Engineer: The target is an HD family hydrolase from Enterobacterales, possibly a single domain of it: MSWISTYTGRHFNYAEPSLDDICIGDIAHALSQINRFCGHTLWPYSVAQHSIGASYIVPPEFAFEALMHDAHEAYVSNMMSPLKHMLPDYKQVEANVEVMVRLHYGLPLRMSAEVKHADLVMLATEKEALLHPNSGNWPILDGIEPSTQIIVPMSAADAEREFMNRFNELSPH

The starting design is a 74-residue minibinder: MIKQVKFEIELSKDVIKQLDAGGIKYMKKFLKEDDNDDYIDEESDDDEKDTKELKKVFKNYIKFLKRVLKKMQQ

The predicted pose of the binder on its target:
């Protein structure tokens, strides 16, 4: 069996993803319930909350791309890079799903540099606010200043609602 | 979007070409994930194994992209 049932009752097939099976309601719902950093933050911190934050720190013309840059994780979950590196079959499925999500929303298939930078700024901000002080120095963050945003806990319901609100503001159609 | 899918196919073919030429270390740097969760450097001493794994990933990715392209052109 290569498919799952989604929140809205669609069948999403990992072996053969279809553009017709991708739905913003499923994405907002799933991302609001998927926590970053494998759940090791001081309090629950969803991919949805991360995505909303990223959308506010890019130039406005990149805001929709930033909001949606992790949308494919609604189908493959959030996996930390060290584990992902050990699992090439997972990386292959993730790449396929990401392409389909990006095509569905008319996004560039390769992430823009501005969104990559915002994601690093969010990572620096999240590390400072949410992770144990013993997390140490991360070389990927060298030269990256955290945002002045104050990360405040959001419930899954609030994160889902605010993700949808931001999507409706930013979506071209 | 057809143009972007075609470009991604050609880029993926170039990756395999570089891997066949023994460019595994260069390709690892080029392909390093920019998802910004890099706790661990990708230092592997088994270049032959890593080459086989990356080639398999990109060959399957190309097959997938070709199916997507065919469907978009219908």
């Amino acid at each position: 069996m290569s498919w799952i049932s989604t929140y809205t009752g669609r069948h999403f097939n990992y072996a053969e993803p279809s553009l017709d099976d991708i739905c913003i309601g499923d994405i907002a719902h799933a991302l609001s319930q998927i926590n970053r950093f494998c759940g090791h933050t001081l309090w629950p911190y969803s991919v949805a909350q991360h995505s909303i934050g990223a959308s506010y720190i890019v130039p406005p013309e990149f805001a929709f791309e930033a909001l949606m840059h992790d949308a494919h994780e609604a189908y493959v979950s959030n996996m930390m890079s060290p584990l992902k590196h050990m699992l090439p079959d997972y990386k292959q499925v993730e790449a396929n799903v990401e392409v389909m999500v990006r095509l569905h929303y008319g996004l560039p298939l390769r992430m823009s540099a501005e969104v990559k930078h915002a994601d690093l700024v969010m990572l620096a901000t999240e590390k400072e606010a949410l992770l144990h002080p013993n997390s140490g120095n991360w070389p990927i963050l060298d030269g990256i200043e955290p945002s002045t945003q104050i990360i405040v806990p959001m419930s899954a319901a609030d994160a889902e609602r605010e993700f949808m609100n931001r999507f409706n503001e930013l979506s071209p159609h | 979007m057809i143009k972007q899918v075609k470009f991604e196919i050609e880029l993926s073919k170039d990756v395999i070409k570089q891997l066949d030429a023994g460019g595994i270390k260069y390709m690892k740097k080029f392909l390093k994930e920019d998802d910004n969760d890099d706790y661990i450097d990708e230092e592997s001493d088994d270049d032959e194994k890593d080459t086989k794994e990356l080639k398999k990933v990109f060959k399957n990715y190309i097959k997938f992209l070709k199916r997507v392209l065919k469907k978009m052109q219908q």

Where does it sit?

Analyst: All structures and outcomes here are computational predictions, and none has been measured. Binder helix 3 lies along target A95, V99 and M100, while helix 1 meets target L103, L109 and R110. Binder helix 2 and the loop after it reach a more polar area around target S81, H85 and K116. Each round is compared with the best design so far, called the reference.

Engineer: What does V57F do in binder helix 3?

Analyst: It gives a large predicted gain and becomes the reference. Valine rests against target P88, whereas phenylalanine lies on target Q92 and A95. The broad ring probably covers that helical surface in a way the short valine cannot. Contacts also shift elsewhere, with binder Q4 moving its hydrogen bond from the backbone of target L109 to that of L107.

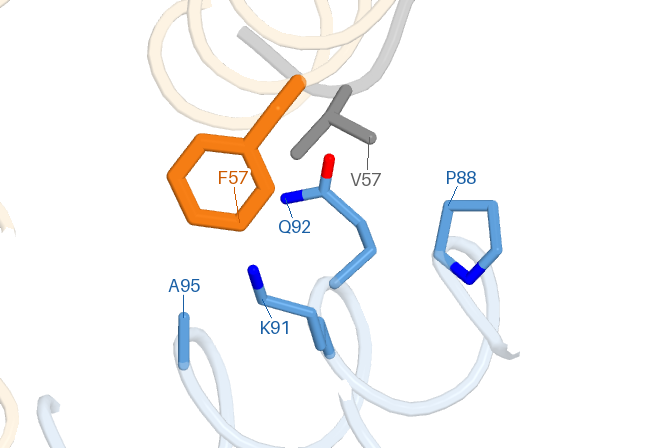
Binder V57F, with the old side chain gray, the new one orange, and target P88, K91, Q92 and A95 blue. Throughout, dashed lines are the polar contacts of just the one model drawn; only those that persist from model to model count as bonds in the text.

Engineer: What about E8M in helix 1?

Analyst: The modelled interface deteriorates sharply, so E8 stays. In the reference, the glutamate only grazes target L109 and R110, yet with methionine the binder cannot be placed reliably. Losing a negative charge near the arginine may matter, but such light contacts do not explain so large a loss.

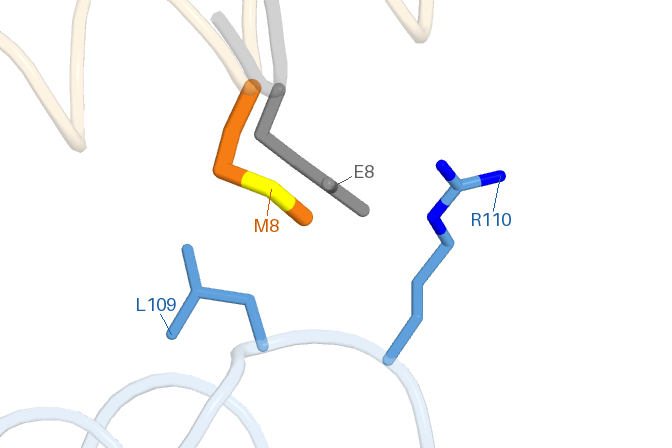
Binder E8M near target L109 and R110, with the variant overlaid on the earlier design's pose.

Engineer: How do L11F and D34N fare together?

Analyst: The pair is computed to be favorable, and both are carried forward. Binder F11 leans on target R110, as leucine did. Binder D34, in helix 2, has a salt bridge to that arginine, which gives way to a backbone hydrogen bond with N34. Nearby, binder N36 gains hydrogen bonds to target E98 and the M111 backbone, and the backbone of binder D35 bonds to target K116. A better-seated loop may be the reason, though neither mutation can be credited alone.

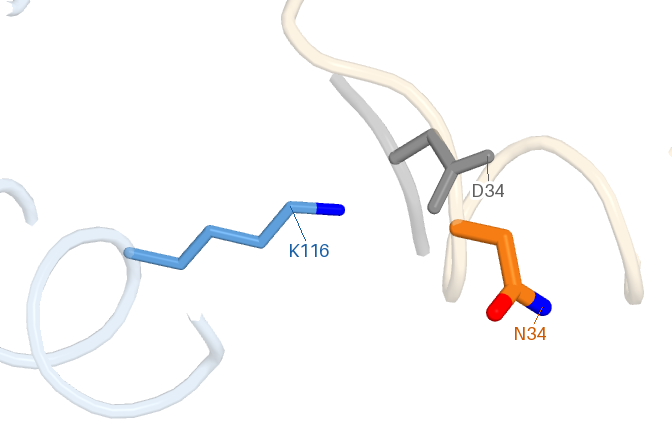
Binder D34N and target K116, with the old binder overlaid on the new pose.

Engineer: And Q4E, in helix 1?

Analyst: It is predicted to be harmless but no help, and the reference stands. Glutamate keeps the contact with target L109 but loses the hydrogen bond to the target L107 backbone. It lacks glutamine's amide donor, so the result suggests that this bond is dispensable.

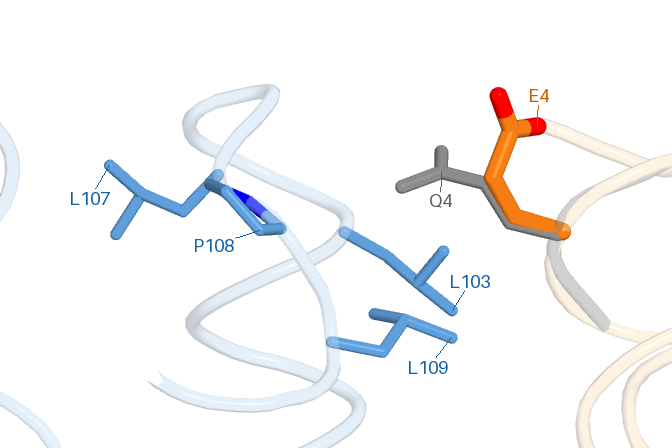
Binder Q4E beside target L103, L107, P108 and L109.

Engineer: What happens with F7E and D35A?

Analyst: The modelled interface improves, making this the reference. Position 7, in helix 1, has no lasting target contact with either side chain. In the loop, A35 gives up the aspartate's salt bridge to target R110 but keeps its backbone hydrogen bond to target K116. Binder L65 gains contact with target V99, while binder N34 loses its bond to R110. These contacts offer no clear explanation, and the two mutations are not separated.

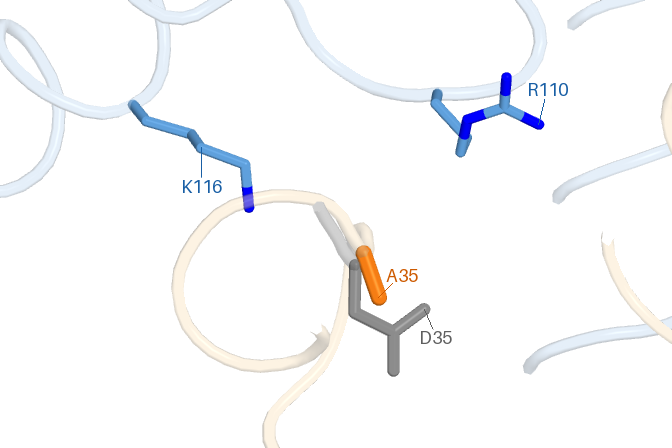
Binder D35A with target R110 and K116.

Engineer: What does M72L do in helix 3?

Analyst: The prediction is essentially unchanged, so M72 remains. Methionine brushes target L19 and L103, and leucine brushes only L19. Binder F64 picks up target V99 without evident benefit. Position 72 seems to lie at the rim of the interface.

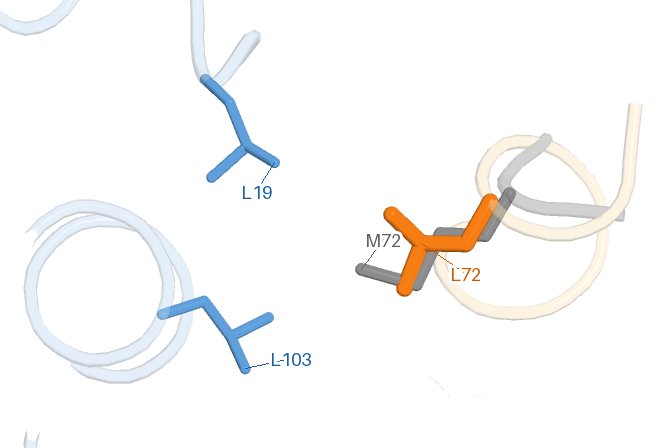
Binder M72L near target L19 and L103.

Engineer: How about E33D with A35L?

Analyst: They come out level with the reference in silico, and neither is kept. Either acid at position 33, in helix 2, only skims target K116. Binder position 35 bonds to that lysine through its backbone, which leucine can do as well as alanine, so the extra bulk appears to add little.

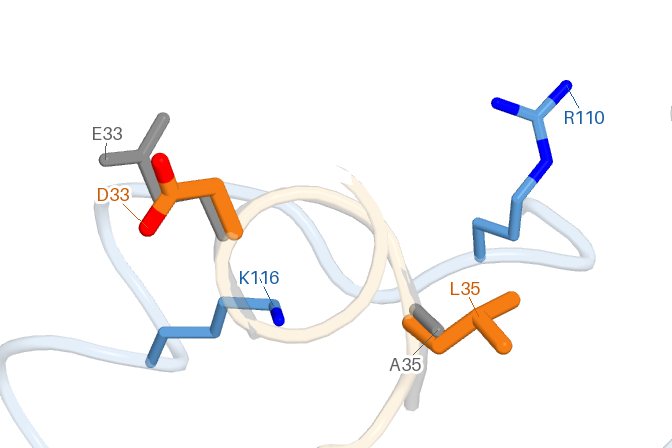
Binder A35L and E33D with target R110 and K116.

Engineer: And E8M combined with N36G?

Analyst: That is a predicted loss, and both are set aside. Binder M8 touches target L109 and R110 but cannot form the salt bridge that E8 makes to R110 in this reference. Binder N36 nestles against target E98, R110 and M111, hydrogen bonding to E98 and the backbones of L109 and M111. Glycine loses all of that, hardly reaches target K116, and may loosen the loop. Either mutation could contribute, and since E8M was unfavorable alone in an earlier reference, the cost of N36G is uncertain.

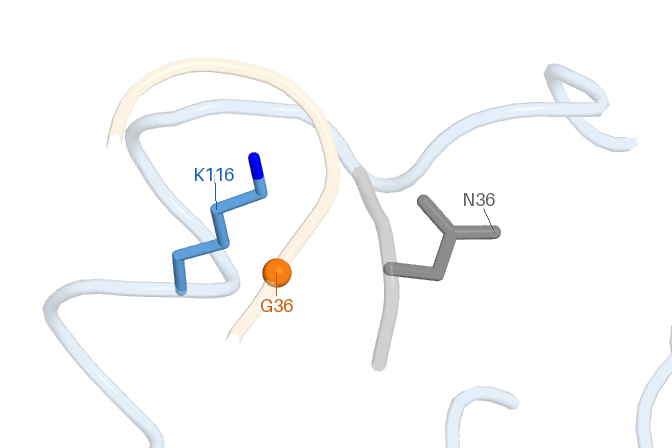
Binder N36G and target K116, with the old binder superimposed on the new pose.

Engineer: What does F64W do in helix 3?

Analyst: It underperforms in silico, so F64 is retained. Both rings sit against target P17, N96 and M100, so the contacts alone do not account for the difference. The larger indole may fit that space less comfortably.

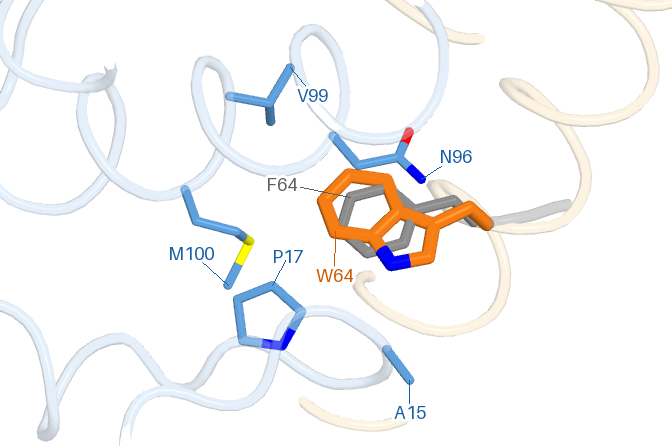
Binder F64W among target A15, P17, N96, V99 and M100.

Engineer: What about D37S together with F64L?

Analyst: This round is computed to be unfavorable, and the reference holds. Binder L64 keeps target P17 and N96 but no longer reaches M100, and binder M1, Q4 and Y61 also lose packing. In the loop, S37 drops both a salt bridge to target K84 and a close approach to the like-charged target E94. Thinner hydrophobic contact is a plausible cause, although the pairing leaves the blame unsettled.

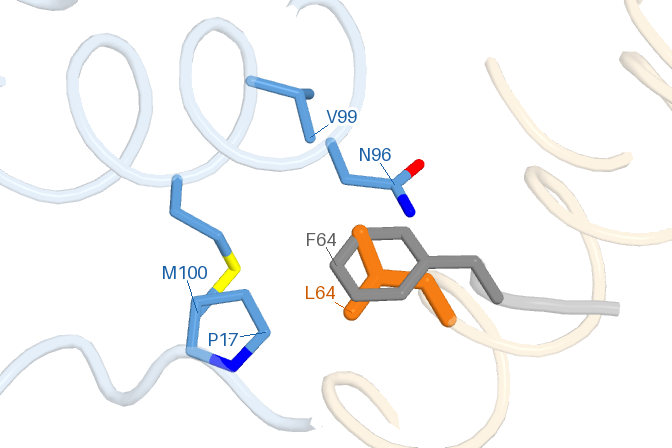
Binder F64L among target P17, N96, V99 and M100.

Engineer: How does L65W fare, also in helix 3?

Analyst: It is predicted to be very harmful and is not kept. Leucine touches target V99, while tryptophan extends to L103 and L109 as well. Meanwhile binder Q4 loses its contacts with target L103 and L107, and binder M1 leaves target L19. The bulky ring likely crowds helix 1 away from its place, so a residue can touch more of the target while the design as a whole suffers.

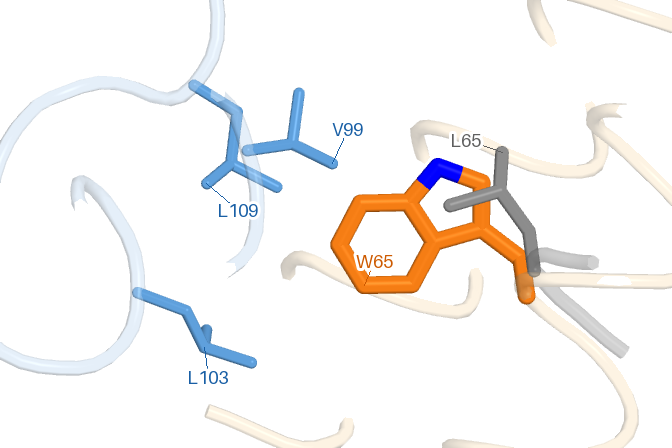
Binder L65W with target V99, L103 and L109.

Engineer: And D38L with K71F?

Analyst: The computed outcome is neutral, leaving the reference as it is. The binder loop loses the hydrogen bond from D38 to target H85, and helix 3 loses the salt bridge from K71 to target E16. Neither hydrophobic replacement finds a stable partner. Those polar contacts may be worth little because water competes for them.

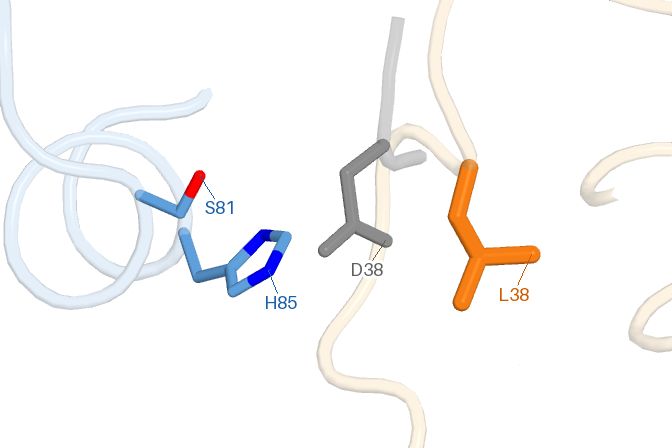
Binder D38L near target S81 and H85.

Engineer: What does D37M do in the loop?

Analyst: It outperforms the reference in silico and takes its place. Aspartate pairs with target K84 but also sits near the negative target E94, whereas methionine makes no persistent contact. Binder Y39 now settles on target S81 and K84, though binder D38 comes near the like-charged target D119. The gain may reflect relief of repulsion from E94, a rearranged loop, or both. Serine also removed the charge, but F64L may have masked any benefit in that round.

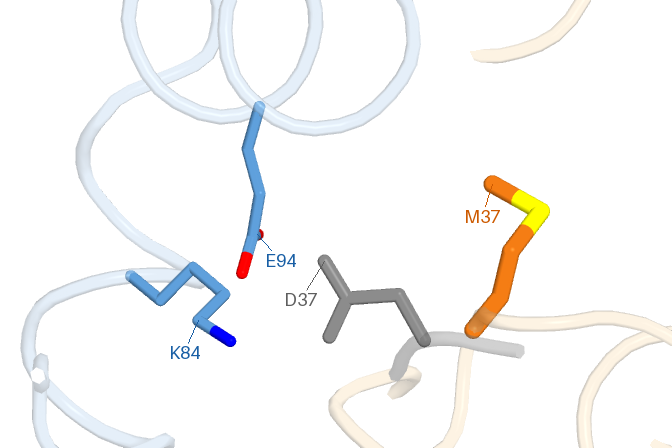
Binder D37M with target K84 and E94.

Engineer: How about D41H, further along the loop?

Analyst: The modelled interface neither improves nor deteriorates appreciably, so D41 stays. Histidine rests on target H85, which aspartate only brushed, while the backbone bond from binder K32 to target K116 disappears. These changes may offset each other, or both may be minor.

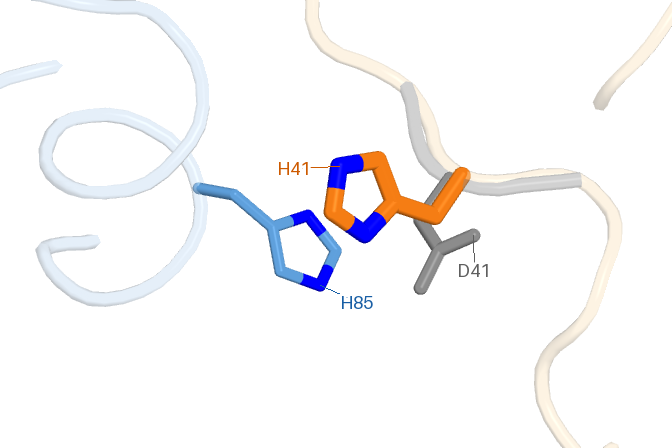
Binder D41H beside target H85.

Engineer: And M72I in helix 3?

Analyst: It brings no predicted gain or loss and is not carried forward. Isoleucine gives up methionine's faint contacts with target L19 and L103. As with leucine, this suggests that the position contributes little.

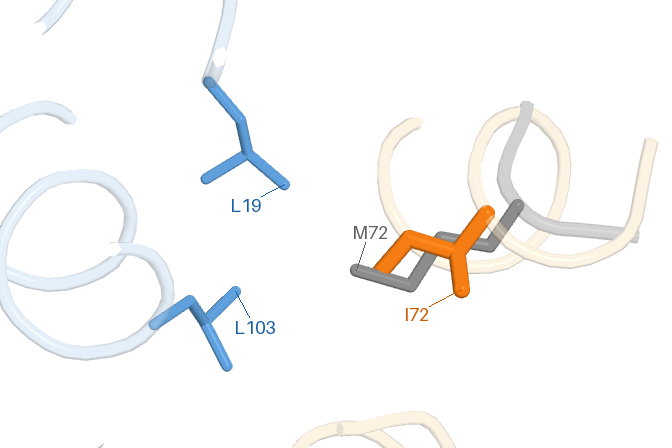
Binder M72I near target L19 and L103.

Engineer: Which design ranks best overall?

Analyst: The one carrying F7E, L11F, D34N, D35A, D37M and V57F. It far outperforms the start in silico, and its interface is predicted with confidence. Its sequence is: MIKQVKEEIEFSKDVIKQLDAGGIKYMKKFLKENANMDYIDEESDDDEKDTKELKKFFKNYIKFLKRVLKKMQQ

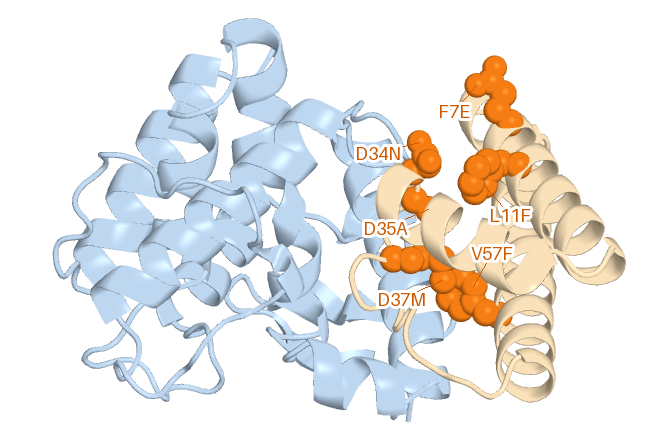
The whole final complex, with the target pale blue, the binder pale orange, and side chains that differ from the start as orange spheres.

Engineer: What does this target want from a binder?

Analyst: The predictions favor a closely fitted hydrophobic face on binder helix 3. The clearest preference is phenylalanine over valine at 57, against target Q92 and A95. Phenylalanine also suits 64, over target P17, N96, V99 and M100, and leucine suits 65, on target V99. In helix 1, they favor glutamate at 8 beside target R110, with binder F11 against the same arginine. In the loop, they favor methionine over aspartate at 37 and probably a hydrogen-bonding asparagine at 36, though positions 11 and 36 changed only in pairs.

They disfavor tryptophan at binder 64 and especially 65, methionine at 8, and possibly a smaller side chain at 64 or an acid near target E94. Binder positions 4, 33, 38, 41, 71 and 72 appear to tolerate the substitutions tried, with no predicted benefit.